# A nanobody against a bacterial plasmid stabilization protein

The surface covered by this nanobody combined the target's N-terminal strand with two helices, presenting hydrophobic side chains among many lysines. The target was a bacterial plasmid stabilization system protein.

Target: MKTIFKKSFAGDLKKRKNDSDFTQRVKEVIQEVEKAENILDITDLKKLTNENIYYRIRTGNFRIGIKIVSVESETAVVFVRALHRKDIYRKFP

Starting nanobody: QVQLQESGGGLVQPGGSLRLSCAASGFTVSESTMRWYRQAPGEEREFVAFIYPAIDSTNYADSVKGRFTISRDNGKNTLYLQMNSLKPEDTAVYFCVAQRLDGPSSWGQGTQVTVSS

A model of the two together, with the target as the first chain:
């Protein structure tokens, strides 16, 4: 699937640039999303309550907040946040 | 104005190497998702390589893994594709593509790569 990265996501990654476990897990999630042909094929995906277009992906103690959009008649995944599980529901969407 | 200019294509023998460049203006490569696509005559565009610069996350089409390397030079605002062990099936027009958050993808004009005996 097509991927788009918000500045907020890049900022979250920058804050944890020295955390190799976090960085490796994020790389793996991005690779899975790039290769997936359908959103339903993504591992540990959950639709957020009260949000029709917002999802989170679980990876270890971290959560990747994403948004599904249509760009040029194609489905795209927007990476919005990459946070510790304790912070995701307070700060995302 | 966003512009992408590919260069470095040409004619090469099987097993040879080429390095493609994509010079960008009007936006920053280090903050953008960058891709290479290719298109052979009579075929649809094919994904080749992807880079997300914030964490150097890369991905490759299975047909090019281990032979092609995507990279960037932030000082020159330039994306690269190093192509090694080239095969006749790599013959195509290669496109540099930038995905920006606020609009459609921007495409370069393409550079021809021909791998032939």

Numbering is sequential along each chain rather than by antibody convention. All structures and outcomes were computed, not measured. Each trial introduced changes into the template, the best nanobody so far.

## Trial 1

The p.Thr33Ile and p.Phe50Asn variant was predicted to perform worse than the template. It had no reliable binding pose. Both original residues had rested against target Phe5, and Phe50 also against target Ile30 and Glu34. Polar asparagine probably covered this largely hydrophobic patch poorly, although isoleucine may have contributed.

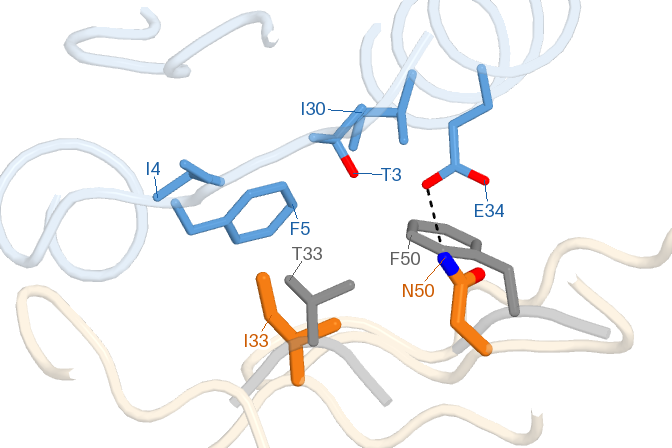
The p.Phe50Asn and p.Thr33Ile changes near target Phe5, Ile30 and Glu34, with old side chains gray, new ones orange and target residues blue. The close-ups each come from a single predicted structure, whose polar contacts are dashed; the discussion ignores those that don't recur across predictions.

## Trial 2

Following p.Ala54Leu and p.Asp102Glu, predicted binding was greatly enhanced. Ala54, in CDR2, had made no lasting contact, whereas leucine reached target Ala10, Leu13 and Lys14. Neither acid at position 102 engaged the target steadily, so the added hydrophobic packing was the likelier cause. Both changes entered the template.

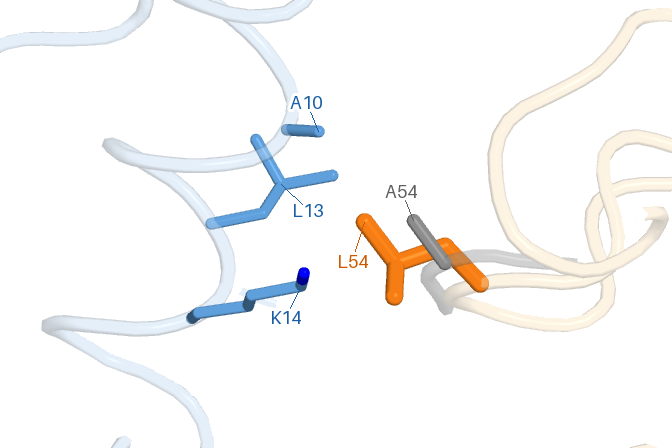
The p.Ala54Leu change beside target Ala10, Leu13 and Lys14.

## Trial 3

Together, p.Arg100Tyr and p.Leu101Tyr were expected to weaken binding. In CDR3, Arg100 had grazed target Ile4, and Leu101 had lain against target Ile4 and Val78. Both tyrosines met target Lys7, and Tyr101 also target Phe5 and Ala10. However, the binder shifted, losing its Arg35 salt bridge to target Glu34 and its Tyr52 contact with target Phe9, which may have outweighed the gains.

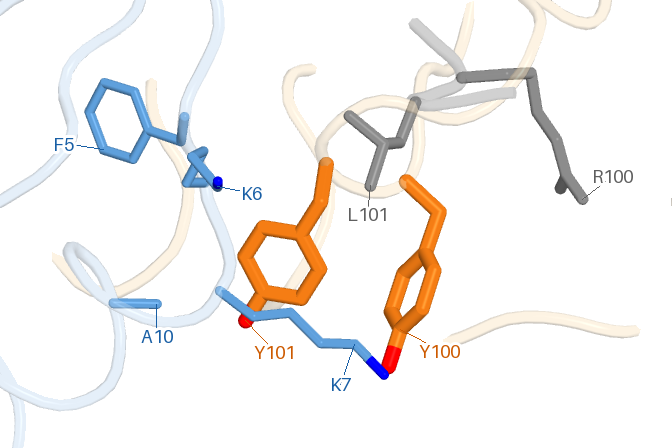
The p.Leu101Tyr and p.Arg100Tyr changes near target Phe5, Lys7 and Ala10, with the old binder superimposed on the new pose.

## Trial 4

It seemed from the prediction that the p.Asp56Tyr, p.Asn59Thr and p.Gln99Ser variant bound far less strongly than the template. No dependable pose emerged. Asp56 had only brushed target Lys27, while Asn59 had packed against target Lys35 and Gln99 against target Ile4. Shortening Gln99 may have removed support along the strand, but no change was isolated.

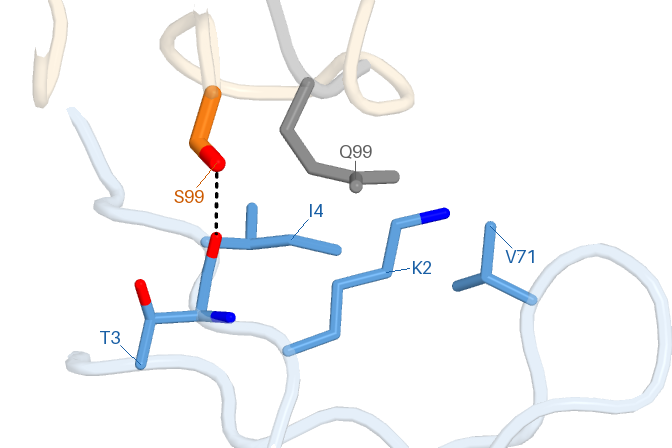
The p.Gln99Ser change near target Lys2, Thr3 and Ile4.

## Trial 5

The variant carrying p.Tyr52Lys and p.Leu101Val performed far worse than the template in the prediction. Its placement became uncertain. Tyr52 had covered target Phe5, Phe9 and Ile30, where burying a charged lysine would probably be costly. Valine also had less reach than Leu101 toward target Ile4 and Val78.

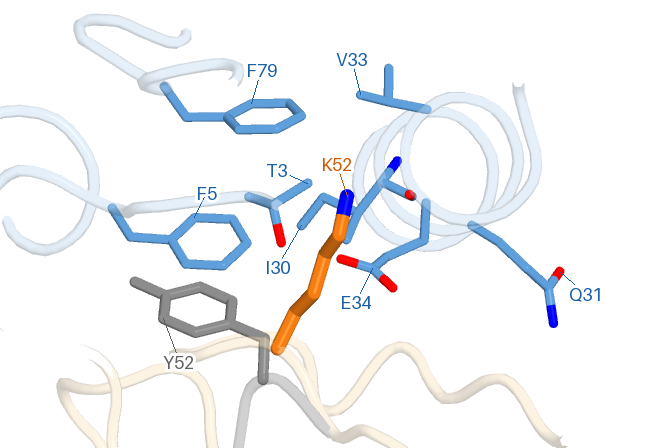
The p.Tyr52Lys change near target Phe5 and Ile30, with the variant laid onto the earlier pose.

## Trial 6

After p.Thr58Ser and p.Asn59Ser, modelled binding was sharply reduced. No trustworthy pose remained. Asn59 had leaned on target Lys35, a contact the shorter serine might not sustain. Thr58 had hydrogen-bonded to target Gln31 through its backbone, which serine retains, so the contacts explained the loss only partly.

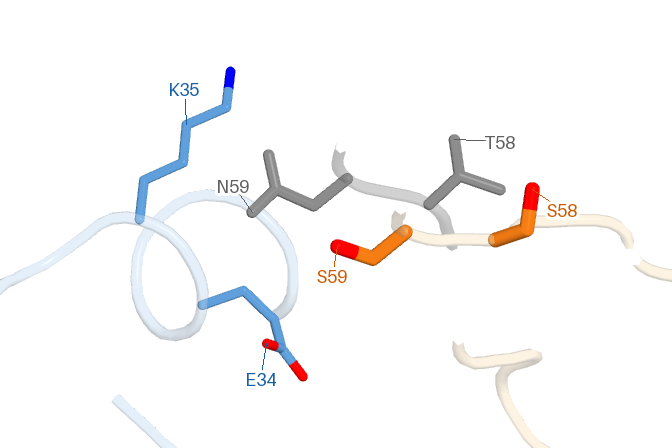
The p.Asn59Ser and p.Thr58Ser changes near target Glu34 and Lys35.

## Trial 7

The combination of p.Thr33Ser, p.Tyr52Phe and p.Ser57Ala was expected to improve binding greatly. Ser33 kept threonine's contacts and added a hydrogen bond to the side chain of target Thr3. Phe52 still covered target Phe5, Phe9 and Ile30, while Ala57 stayed against target Lys27 and Ile30 but gave up a hydrogen bond to the Lys27 backbone. Removing two hydroxyls beside hydrophobic surface may have eased burial. All three changes were carried forward.

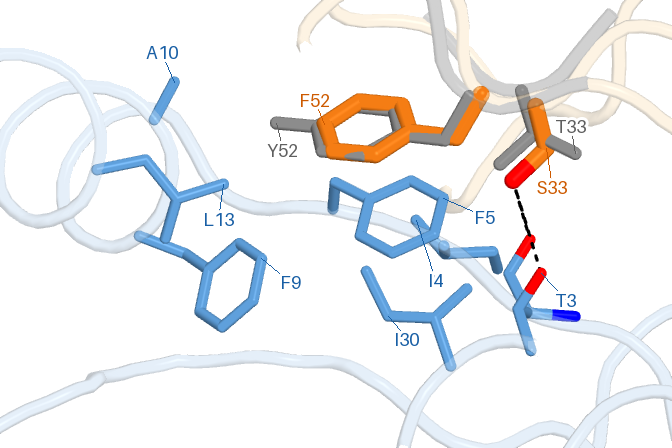
The p.Tyr52Phe and p.Thr33Ser changes near target Thr3, Phe5, Phe9 and Ile30.

## Trial 8

The p.Phe50Trp and p.Gln99Trp variant appeared, by computation, to bind much less strongly than the template. It could not be placed reliably. Phe50 had fitted against target Phe5, Ile30 and Glu34, and Gln99 against target Lys2 and Ile4. Either bulky indole might have crowded its site.

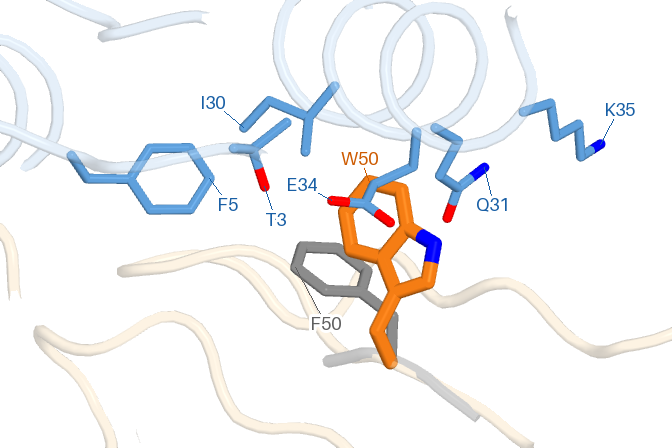
The p.Phe50Trp change near target Phe5, Ile30 and Glu34, with the variant superimposed on the earlier pose.

## Trial 9

Against the target, the p.Arg35Leu and p.Ala57Tyr variant was predicted to perform far worse than the template. Leu35 lost arginine's salt bridge to target Glu34 and found no steady partner. Tyr57 added to alanine's contacts by reaching target Gln31 and hydrogen-bonding to Glu34, but the pose moved and binder Ser33 lost its bonds to target Thr3. The new contacts apparently could not compensate.

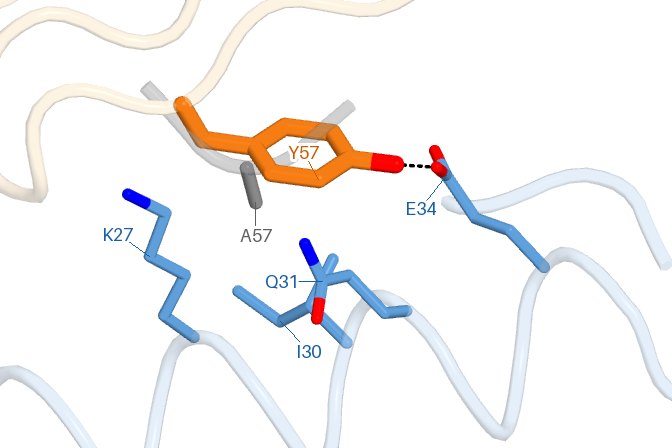
The p.Ala57Tyr change beside target Lys27, Ile30, Gln31 and Glu34.

## Trial 10

Following p.Glu31Asp, p.Ser33Thr and p.Met34Leu, predicted binding was essentially unaltered. In CDR1, the shorter Asp31 preserved the salt bridge to target Lys14 but no longer touched target Ala10. Thr33 stayed on target Phe5 without serine's hydrogen bonds to target Thr3, suggesting these were dispensable. Neither residue at position 34 made steady contact. The template was retained.

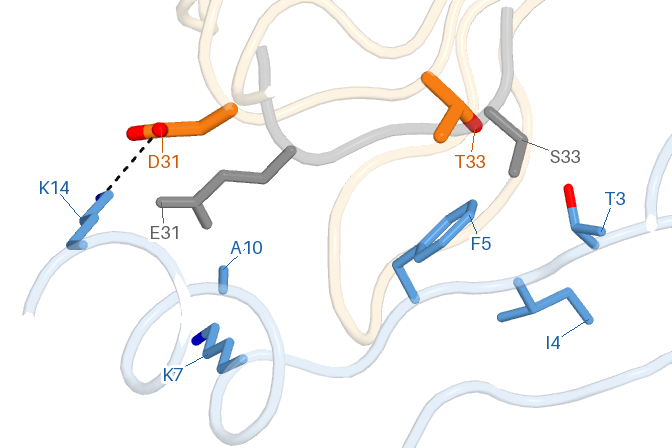
The p.Ser33Thr and p.Glu31Asp changes near target Thr3, Phe5, Ala10 and Lys14.

## Trial 11

Introducing p.Ala57Val, p.Pro104Arg and p.Ser105Pro was expected to weaken binding severely. Val57 kept alanine's contacts and added target Gln31, while position 104 still only skimmed target Glu72. Proline, lacking an amide hydrogen, lost the backbone hydrogen bond from Ser105 to Glu72 and merely grazed target Lys2. A distorted CDR3 or crowding at position 57 could have been responsible.

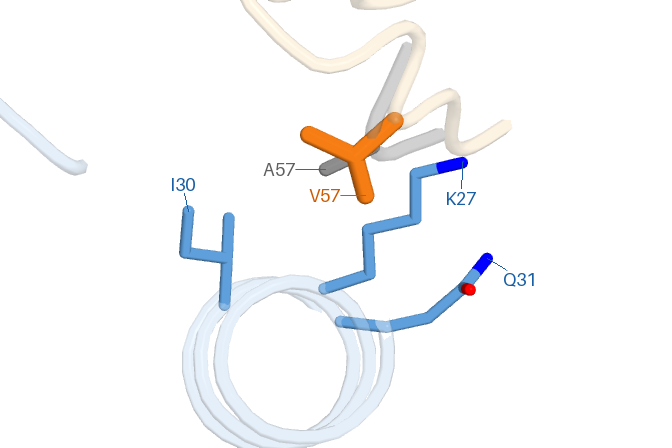
The p.Ala57Val change beside target Lys27, Ile30 and Gln31.

## Trial 12

The prediction suggested that the p.Phe50Val and p.Ser105His variant bound far less strongly than the template. No credible pose was found. Valine was probably too small to span target Phe5, Ile30 and Glu34 as Phe50 had. Histidine may also have disturbed the backbone bond between Ser105 and target Glu72.

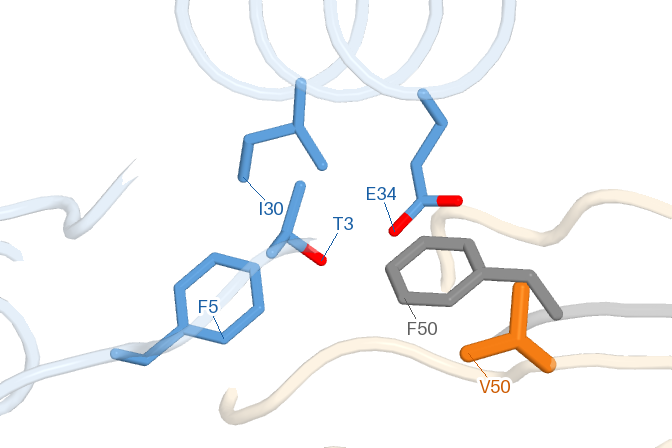
The p.Phe50Val change near target Phe5, Ile30 and Glu34.

## Trial 13

With p.Ile55Tyr and p.Ala57Gln, the nanobody was predicted to perform much worse than the template. Its pose was unresolved. Ile55 had nestled among target Leu13, Thr23, Val26, Lys27 and Ile30, with Ala57 alongside on the last two. Larger, more polar residues probably fitted poorly against these helices.

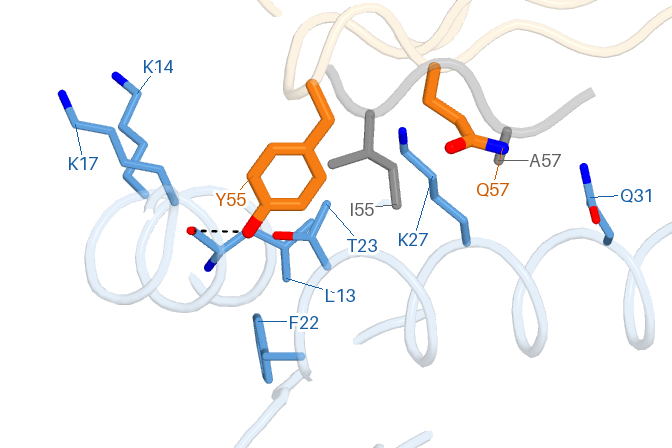
The p.Ile55Tyr and p.Ala57Gln changes near target Leu13, Thr23, Lys27 and Gln31.

## Trial 14

Following p.Ser33Leu and p.Gln99Trp, computed binding fell steeply. The variant had no dependable pose. Ser33 had touched target Phe5 and hydrogen-bonded to target Thr3, while Gln99 had lain against target Lys2 and Ile4. Extra bulk along this strand was a plausible cause, though Trp99, shared with trial 8, could alone have explained both results.

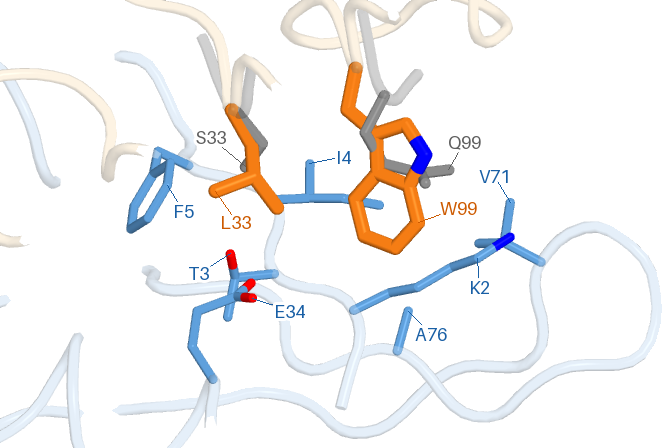
The p.Gln99Trp and p.Ser33Leu changes along target Lys2 to Phe5, with the variant laid onto the earlier pose.

## Trial 15

The p.Val29Ile and p.Pro53Val pair was expected to improve binding. Neither position contacted the target steadily, before or after. Elsewhere, binder Leu101 gained contacts with target Phe5 and Lys7, while Ser33 lost its bonds to target Thr3 and Glu31 left target Ala10. Any benefit was presumably indirect, perhaps through loop shape. Both changes joined the template.

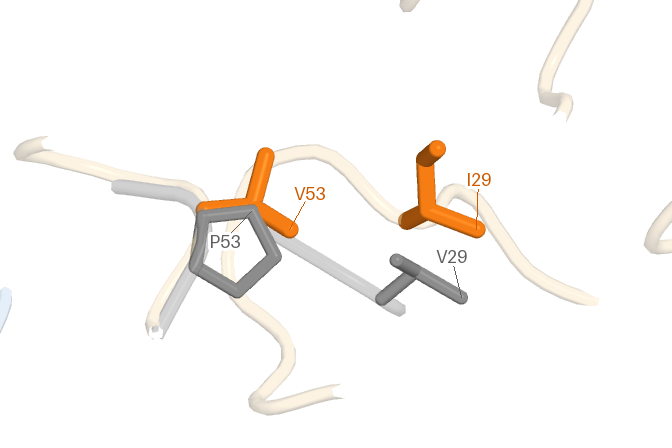
The p.Val29Ile and p.Pro53Val changes, with no target residue close enough to be drawn.

## Trial 16

The p.Phe52Leu, p.Asp56Met and p.Glu102Tyr variant seemed, as modelled, to bind far less strongly than the template. Leu52 kept target Phe5 but lost target Phe9 and Ile30, and position 56 remained marginal. Glu102 had by now settled against target Lys6 and Lys7, hydrogen-bonding to the latter's backbone, whereas tyrosine only brushed Lys6. Both reduced hydrophobic coverage and the loss of an acid beside lysines probably mattered.

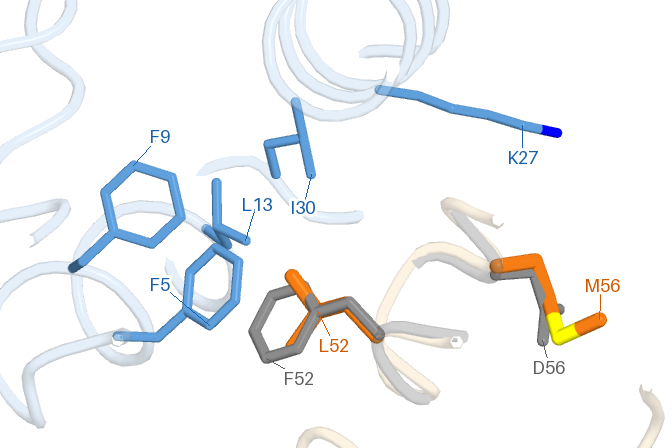
The p.Phe52Leu and p.Asp56Met changes near target Phe5, Phe9, Lys27 and Ile30.

## What the target wanted

The best design came from trial 15 and was predicted to bind far better than the start, with a confidently modelled interface. It carried p.Val29Ile, p.Thr33Ser, p.Tyr52Phe, p.Pro53Val, p.Ala54Leu, p.Ser57Ala and p.Asp102Glu.

Final nanobody: QVQLQESGGGLVQPGGSLRLSCAASGFTISESSMRWYRQAPGEEREFVAFIFVLIDATNYADSVKGRFTISRDNGKNTLYLQMNSLKPEDTAVYFCVAQRLEGPSSWGQGTQVTVSS

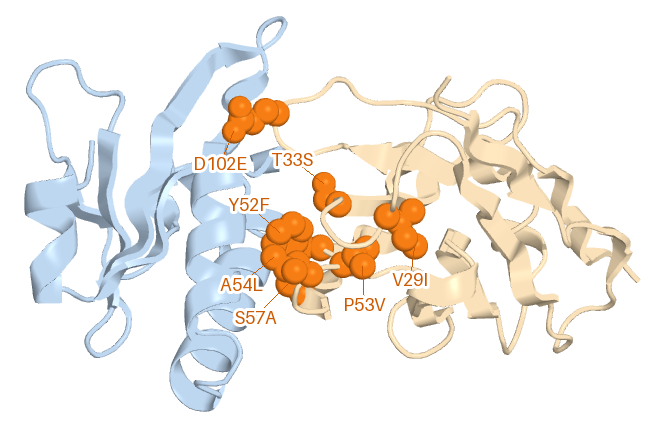
The final complex, with the target pale blue, the binder pale orange and side chains differing from the start as orange spheres.

The predictions favored a hydrophobic center: binder Phe50 and Phe52 over target Phe5 and Ile30, aliphatic Leu54 and Ile55 against the helices, and Leu101 beside target Phe5, Lys7 and Ala10. Small residues suited binder positions 33 and 57. Around this center, they favored complementary charges, with binder Arg35 facing target Glu34, an acid at 31 facing target Lys14, and Glu102 beside target Lys6 and Lys7.

Because changes always came in groups, individual effects remained inferences. The predictions nevertheless argued against replacing Phe50, putting a charged or smaller residue at 52, adding much bulk at 33, 55, 57 or 99, shortening Asn59, or trading the Arg35 salt bridge for extra packing.